# Shaping a Minibinder Against YpoC

The binder covered a patch of YpoC, an uncharacterized protein from Bacillus subtilis, formed by helices and neighbouring loops. The helices presented aromatic and aliphatic side chains among polar and charged ones, while a loop rich in arginine and lysine offered both side chains and backbone for hydrogen bonding.

Target sequence: MTQAKEVLASYEQYLRSLGQKSSSDMKKTLQTNPVYFDFCTELQGDLPWEDSGKYVPLLFEVWDDIKASLLPVFQTRKSRCDQNEMLKGIVCLLASLHWTAGEPVKSLDWQELREKSYPAKPINWAERVEFILLKPTQYHCFIQLDELITEMKKHFYKYHAMNR

Starting binder sequence: MSEEVREEIYEEAKKVLYKIWKNFPKLTEAFTRKVLGELHEIMDEVDKDYEKDNEEGDEEKKQDFLSRLKNIGKRVLEAAKKS

Computed backbone of the complex, before any changes:
């Protein structure tokens, strides 16, 4: 059993505990919980995975905001950052993988996430996530997560352009 | 450790991680876990030394960290060829 399985299961419980309260601003909703719509029990209106060209870029913006908050921590000679911010970044990646496929994230069950087919994904993405989640508060893992999301951006835009 | 030395070490770590991911299908699970764990330990030491903000002995520290990272990279390529 990998640390990724345990950490993501715990984080799923946390995300589901945040409730159903949302902002009229989609970006602010995603900043609090990138999978708010995916875990919502009542599906209404436009769903992010049904218009991925519009909504996946917002996940990348959420990561940019997280990155802006974490980078100063490491520039002040600290060795650890906030684990929940790194986990949110991982969830942004997971959501981008699913929404690009036109599907919601149904759970953070690591086995299911690994086994699912994704039309756009970074090379070795699952193993790289597992590496990051062994030491998710360390600077080298932050760098690796940023690289992973940057690669996902390239795969997403290539996929989206080819499937207009 | 100075910012410049830290950056040099991080560039080497990125190269080593790239080698691991590129060769991943050719590596055993046990070997991969070992070298990734060693890399985590090395980078933890680098980060802790950077935290001290003391440049004394930076050139020796740099060469030691780079040598250890390059050793991982070499072992990855050798393991990939033996698969």
């Amino acid at each position: 059993m990998t640390q990724a399985k345990e950490v993501l299961a715990s984080y799923e419980q946390y995300l589901r505990s945040l409730g159903q309260k949302s902002s009229s601003d989609m970006k602010k909703t995603l900043q609090t919980n990138p999978v708010y719509f995916d875990f919502c029990t009542e599906l209404q209106g436009d769903l992010p995975w049904e218009d991925s060209g519009k909504y996946v870029p917002l996940l990348f913006e959420v990561w940019d905001d997280i990155k802006a908050s974490l980078l100063p921590v490491f520039q002040t000679r600290k060795s650890r950052c906030d684990q929940n911010e790194m986990l949110k970044g991982i969830v942004c990646l997971l959501a981008s993988l699913h929404w690009t496929a036109g599907e919601p994230v149904k759970s953070l069950d690591w086995q299911e996430l690994r086994e699912k087919s994704y039309p756009a994904k970074p090379i070795n993405w699952a193993e790289r996530v597992e590496f990051i989640l062994l030491k998710p508060t360390q600077y080298h893992c932050f760098i690796q997560l940023d690289e992973l999301i940057t690669e996902m951006k390239k795969h997403f835009y290539k996929y989206h352009a080819m499937n207009r | 450790m100075s910012e410049e030395v830290r950056e040099e070490i991080y560039e080497e770590a990125k190269k080593v991680l790239y080698k691991i991911w590129k060769n991943f299908p050719k590596l055993t699970e046990a070997f991969t876990r070992k070298v990734l764990g060693e890399l985590h330990e090395i980078m933890d030491e680098v980060d802790k030394d950077y935290e001290k903000d003391n440049e004394e002995g930076d050139e020796e520290k740099k060469q030691d960290f780079l040598s250890r990272l390059k050793n991982i990279g070499k072992r990855v390529l050798e393991a990939a060829k033996k698969s």

The 83-residue minibinder met this surface mainly with its first two helices. Helix 1 ran from target Y139 and I143 past F131 to N124 and E127. Helix 2 also lay against target F131 and H140, then reached the loop bearing R77 and S79.

All structures and binding effects described here came from computation, not from measurement. Each mutant was made from the best design so far and compared with it.

## 1. M43Q

The helix 2 edit M43Q gave a far poorer predicted binder than the starting design and was dropped. Methionine had rested against target H140, and glutamine kept that contact while adding a hydrogen bond. Elsewhere, despite some new contacts, binder Y10 lost target I143 and binder L39 lost target F131. The lost nonpolar packing may have outweighed the gains, so an added hydrogen bond was no guarantee of improvement.

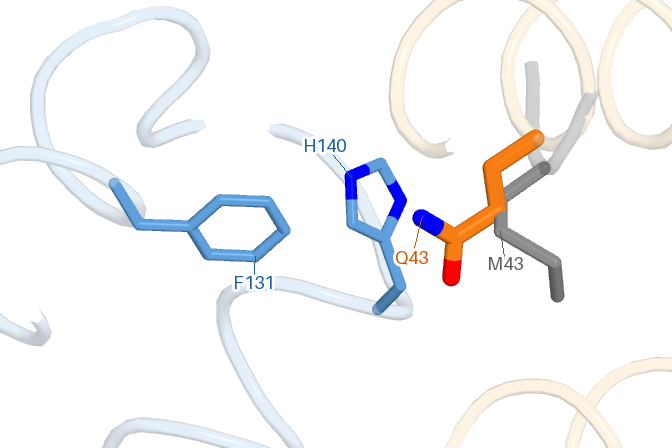
M43Q is shown with the old side chain in gray, the new one in orange, and target F131 and H140 in blue. Each close-up shows one of several predicted models, with close polar atoms joined by dashes; the discussion ignores those that don't recur across predictions.

## 2. Y10W, L39I, D47Y and Y50S

Combining Y10W in helix 1 with L39I, D47Y and Y50S in helix 2 produced a much poorer predicted binder, and none of the edits was kept. The original residues had spanned the site: Y10 against target Y139, H140 and I143, L39 against F131, D47 against S79, and Y50 against R77. The mutant could not be placed reliably on the target, so its contacts offered no explanation and no single edit could be blamed.

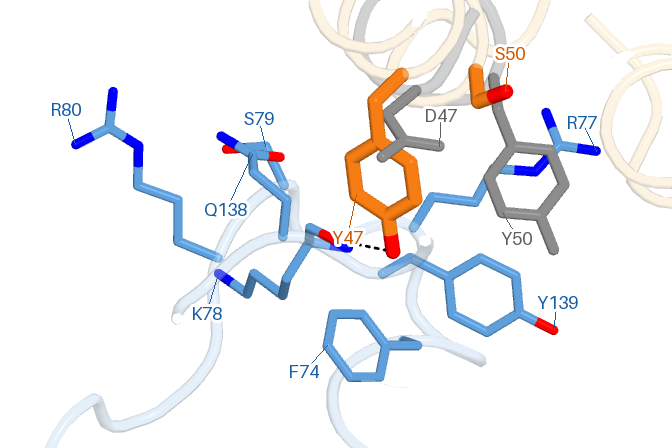
D47Y and Y50S are shown with target F74, the R77 to R80 stretch, Q138 and Y139.

## 3. E12L, G37S, D49E and D53G

With E12L, G37S, D49E and D53G, the mutant was neither a better nor a poorer predicted binder, and the starting design stayed. The helical positions 12, 37 and 49 had no lasting contact with the target before or after. In the binder's loop, glycine gave up the salt bridge from D53 to target R77. Either that bridge was worth little, or gains such as a new one between binder E41 and target K135 offset it.

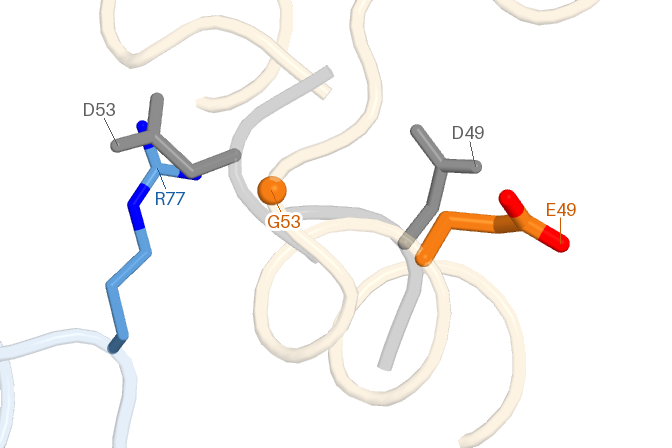
D53G and D49E are shown with target R77.

## 4. F24L

F24L, in helix 1, made a better predicted binder and was carried forward. Leucine sat against target N124 and E127, just as phenylalanine had. A branched aliphatic side chain may have fitted this polar edge more comfortably, but the unchanged contacts did not reveal why.

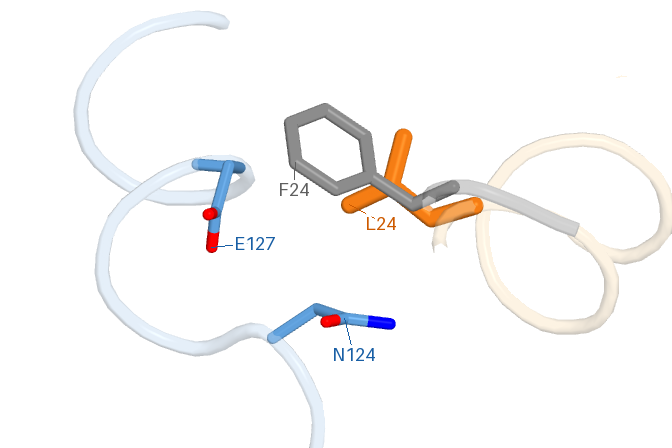
F24L is shown beside target N124 and E127.

## 5. K14H, W21N, L24K and D53R

The mutant carrying K14H, W21N and L24K in helix 1 and D53R in the loop was a poorer predicted binder and was set aside. It sat on the target in a different pose. Position 14 left target I143 for F131, L134, K135 and H140, while K24 and R53 found no stable partners.

Binder W21 had lain against target E127, R128 and F131, whereas the small, polar asparagine only grazed Y139 and H140. Losing the large ring may have let the binder shift, although this mutant did not isolate that edit.

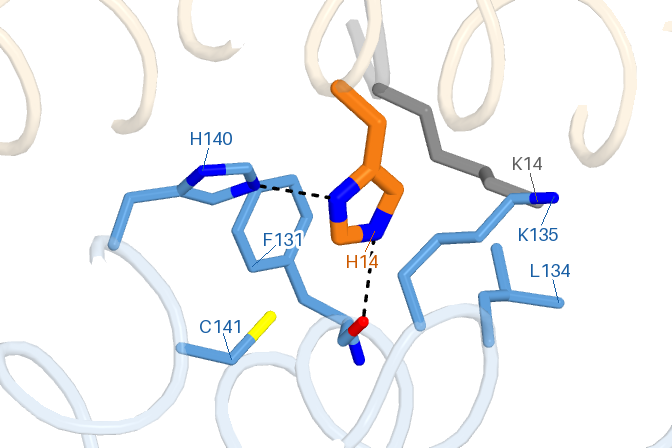
K14H is shown with target F131, L134, K135, H140 and C141, with the old binder laid onto the new pose.

## 6. Y50W and D53G

Together, Y50W in helix 2 and D53G in the following loop yielded a better predicted binder, and both joined F24L in the best design so far. Tryptophan preserved the tyrosine's packing and backbone hydrogen bond with target R77. It also leaned on target T76 and hydrogen-bonded to its backbone. Glycine again surrendered the salt bridge to R77.

The indole of tryptophan, with its broad face and NH donor, plausibly suited this target loop. Since D53G had also appeared in the neutral mutant 3, Y50W seemed the likelier contributor, but neither edit was tested alone.

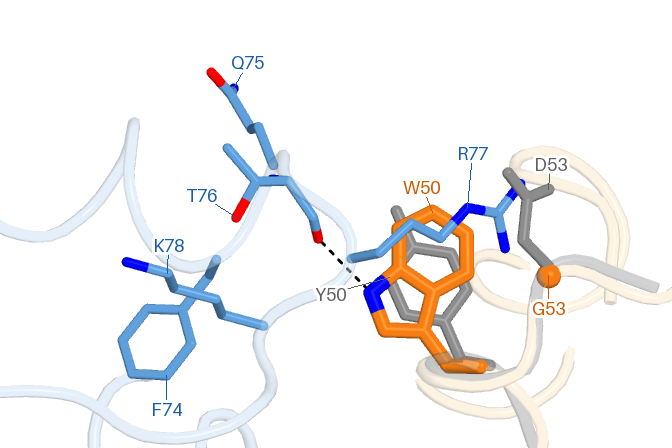
Y50W and D53G are shown with target F74, Q75, T76, R77 and K78.

## 7. W21D and D47N

Pairing W21D in helix 1 with D47N in helix 2 resulted in a far poorer predicted binder, so neither was retained. Aspartate formed a salt bridge with target R128, but it lost the tryptophan's contacts with N124, E127 and F131 and brought a negative charge close to target E147. Binder N47 stayed against target S79 and added a hydrogen bond to Q138. Lost packing and charge repulsion at position 21 were the more plausible causes.

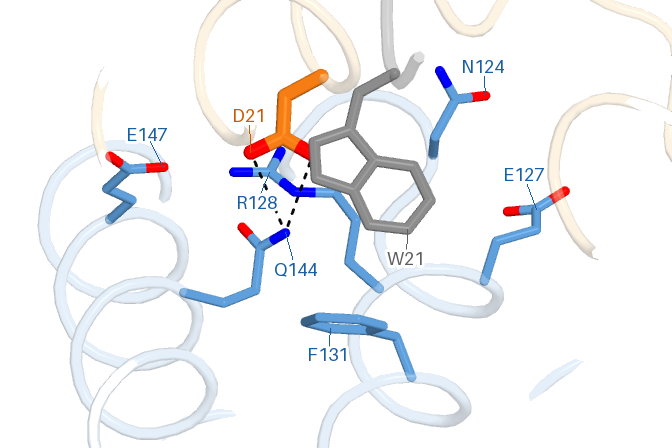
W21D is shown among target N124, E127, R128, F131, Q144 and E147.

## 8. R33K

The helix 2 edit R33K left predicted binding about the same and was not adopted. Arginine had made no persistent contact, and lysine merely brushed the target's own M1. A few polar contacts shifted elsewhere, but exchanging one positive side chain for another at the margin apparently mattered little.

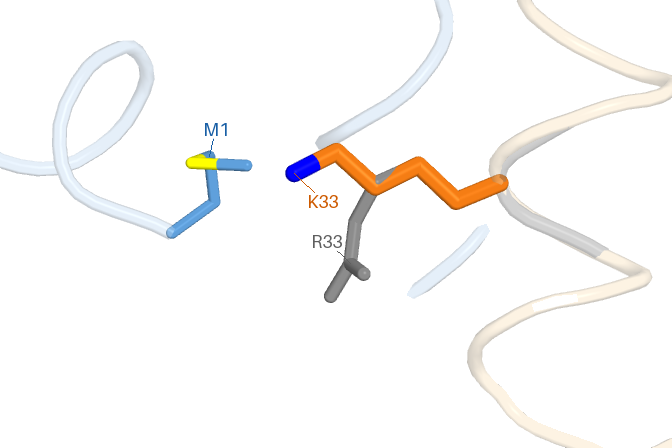
R33K is shown with M1 of the target.

## 9. W21H

On its own, W21H made a much poorer predicted binder, and tryptophan stayed. Histidine touched target R128 and hydrogen-bonded to R128 and E147, but it did not reproduce the contacts with N124, E127, F131 and Q144. Along helix 1, binder L17 also lost target F131, and binder K14 lost its salt bridge to E147.

This single edit isolated the importance of position 21. A smaller, more polar ring seemed unable to replace the broad surface of tryptophan, a reading consistent with the asparagine and aspartate mutants.

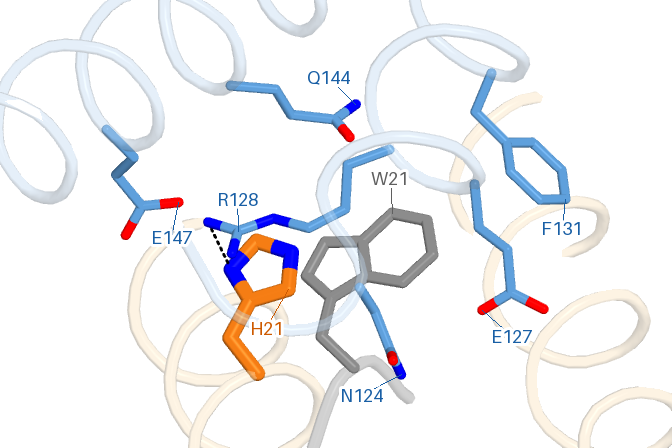
W21H is shown among target N124, E127, R128, F131, Q144 and E147.

## 10. Y10Q, G37S, D44E and W50Y

Y10Q in helix 1, with G37S, D44E and W50Y in helix 2, gave a comparable predicted binder that was not carried forward. Glutamine maintained the contacts with target Y139, H140 and I143, and S37 stayed clear of the target. The longer acid at position 44 traded a hydrogen bond to target Q138 for a salt bridge to K135.

Tyrosine at position 50 now reached target T76 as well as R77, and hydrogen-bonded to the backbone of Q75 and T76. Either aromatic residue could apparently serve there, unless the other edits masked a cost.

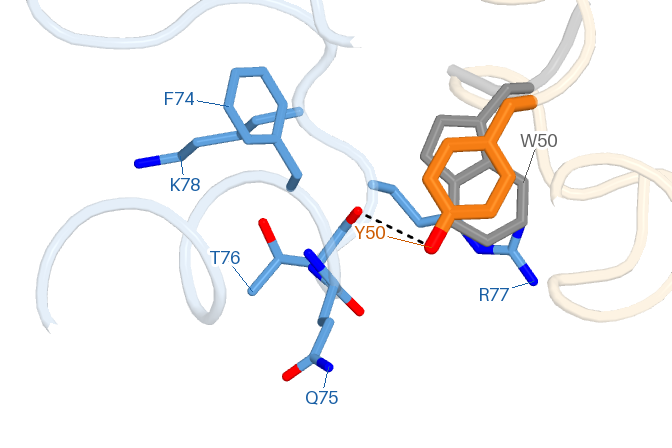
W50Y is shown with target F74, Q75, T76, R77 and K78.

## 11. L24Y

After L24Y, the design was about as good a predicted binder as before, so leucine remained. Tyrosine met the same target residues, N124 and E127, with gains and losses elsewhere. Its tolerance showed that the advantage of leucine over phenylalanine could not simply be put down to an aromatic ring being too large.

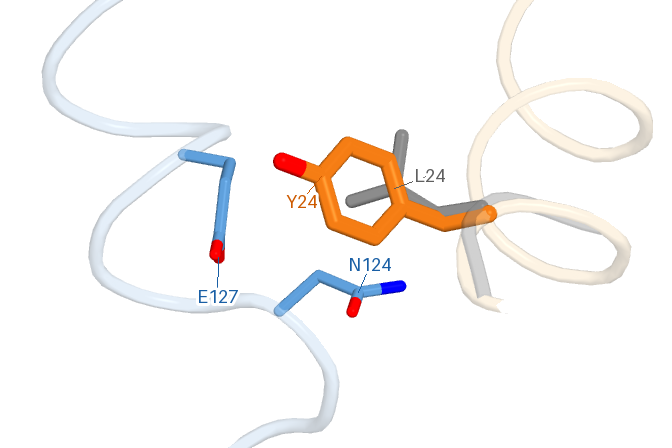
L24Y is shown beside target N124 and E127.

## 12. M1Q and L36W

M1Q at the binder's N terminus and L36W in helix 2 led to a poorer predicted binder and were discarded. Position 1 lost its backbone hydrogen bond to target R77. Tryptophan kept the leucine's contact with target F131 and extended to E127 and E130, yet binder R6, Y10 and D44 lost contacts with target Y139, I143 and Q138, respectively. The added bulk may have disturbed the wider fit, though its effect could not be separated from that of M1Q.

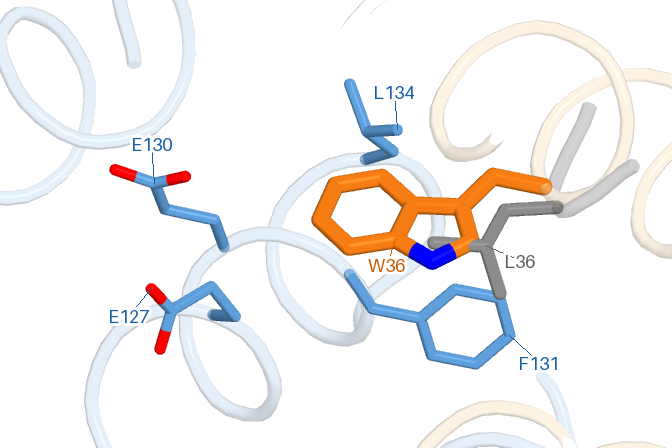
L36W is shown with target E127, E130, F131 and L134.

## 13. Y10V, Y18G, K19L and L39V

The helix 1 edits Y10V, Y18G and K19L, with L39V in helix 2, made a slightly better predicted binder, and all four were carried forward. Valine at position 10 held on to target Y139 but no longer reached H140 or I143, and V39 only skimmed F131. Positions 18 and 19 had no regular target partners in either design.

Meanwhile, binder E7 gained packing and a hydrogen bond with target Y139, and binder K14 settled against I143. Smaller side chains may have let their neighbours approach, but the modest gain belonged to the group.

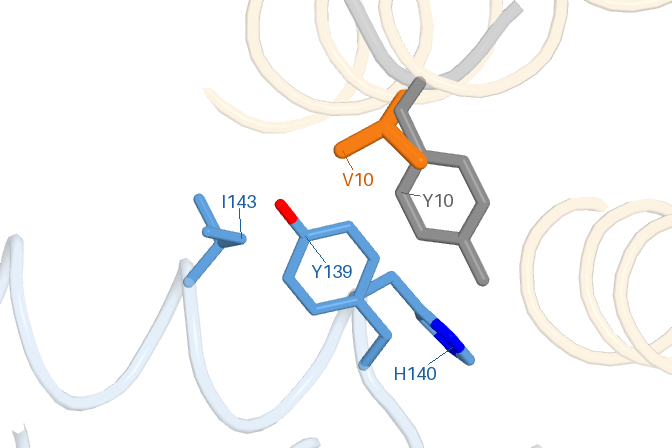
Y10V is shown with target Y139, H140 and I143.

## 14. E7D, L19I, N54D and D64Y

Introducing E7D, L19I, N54D and D64Y made little difference to predicted binding, and the best design so far stood. The shorter aspartate at position 7 lost the hydrogen bond to target Y139 and scarcely reached that residue, suggesting that the bond was dispensable. Position 19 in helix 1, position 54 in the loop and position 64 in helix 3 remained off the interface.

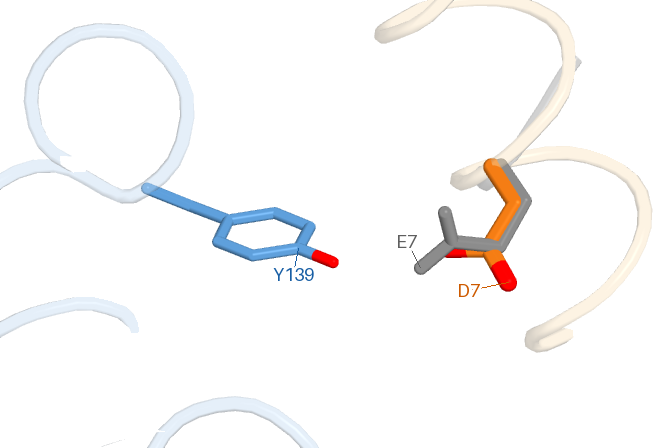
E7D is shown beside target Y139.

## 15. G53W

The loop edit G53W produced a similar predicted binder and was not kept. Tryptophan lay against target R77, which glycine had hardly touched. Extra contact with a long, flexible arginine side chain seemed to bring little, in keeping with the earlier tolerance for losing the salt bridge here.

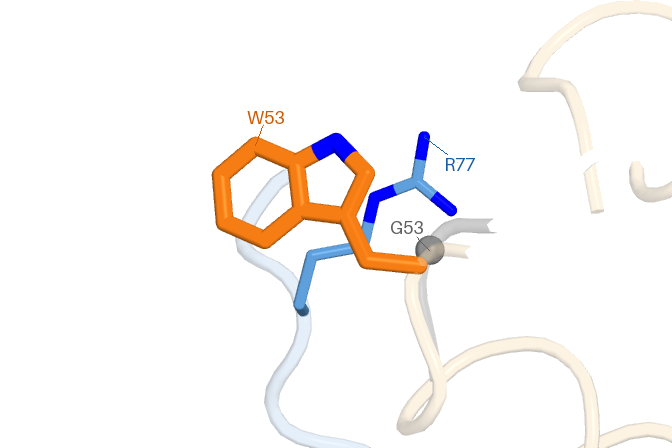
G53W is shown beside target R77.

## 16. E7F and M43N

With E7F in helix 1 and M43N in helix 2, the mutant was no clearly better or poorer a predicted binder, and neither edit was adopted. Phenylalanine lost the glutamate's hold on target Y139, while asparagine stayed against H140 as methionine had.

The large penalty for M43Q therefore did not reflect a general ban on polar residues at position 43. Side-chain length or the changed surrounding sequence could have mattered, but the contacts did not settle this.

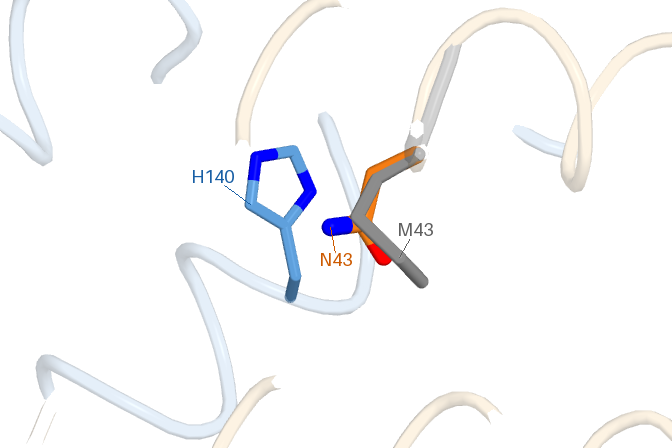
M43N is shown beside target H140.

## 17. H40L

H40L, in helix 2, gave a roughly equivalent predicted binder, and histidine was retained. Leucine still nestled against target F131, L134 and K135, but it lost the hydrogen bond to the F131 backbone and all contact with H140. Nonpolar packing may have sufficed because interface hydrogen bonds partly just replace those a polar side chain makes with water.

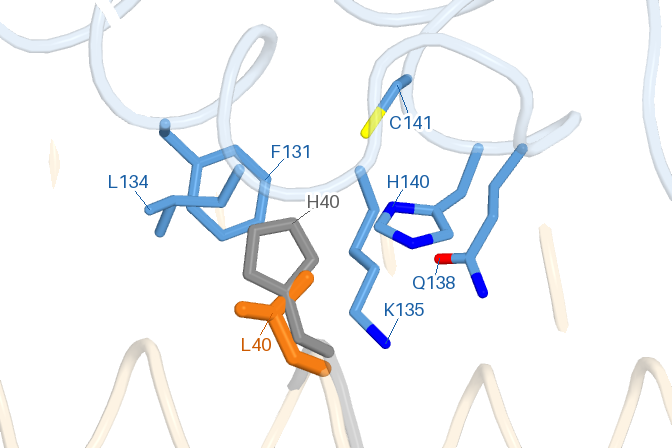
H40L is shown with target F131, L134, K135, Q138, H140 and C141.

## The resulting design

The best design overall was mutant 13, a far better predicted binder than the start, with a confidently modelled interface. It carried Y10V, Y18G, K19L, F24L, L39V, Y50W and D53G.

Final binder sequence: MSEEVREEIVEEAKKVLGLIWKNLPKLTEAFTRKVLGEVHEIMDEVDKDWEKGNEEGDEEKKQDFLSRLKNIGKRVLEAAKKS

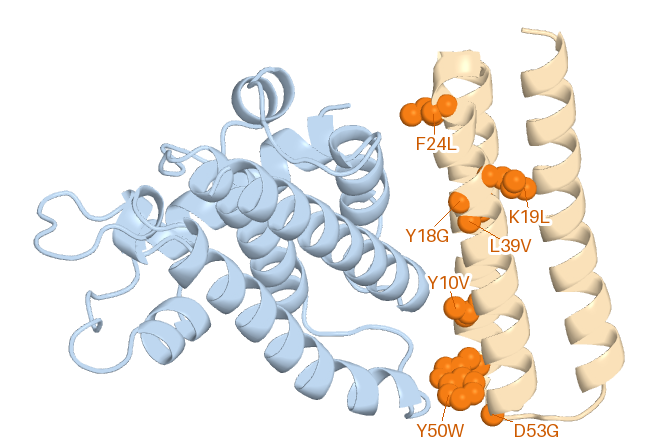
The whole final complex is shown with the target in pale blue, the binder in pale orange, and side chains that differ from the start as orange spheres.

## What YpoC wanted from a binder

The predictions most clearly favored tryptophan at binder position 21, spread across target E127, R128 and F131. Binder L17 and L36 added nonpolar contact around F131, and either histidine or leucine at position 40 covered target F131, L134 and K135. At position 24, leucine was favored over phenylalanine, with tyrosine about equal to leucine.

Against the target loop at T76 and R77, the predictions favored an aromatic side chain at position 50 that could also donate a hydrogen bond: tryptophan, or perhaps tyrosine. Near target Y139 and H140, position 10 needed no large ring, and position 43 accepted methionine or, in one paired mutant, asparagine. Positions 7, 33 and 53 were permissive.

The edits to avoid were smaller polar residues at position 21, glutamine at position 43 at least in the starting sequence, and the pairing of M1Q with L36W. Overall, the predictions favored preserving the packing around target F131 over adding hydrogen bonds or salt bridges at its expense.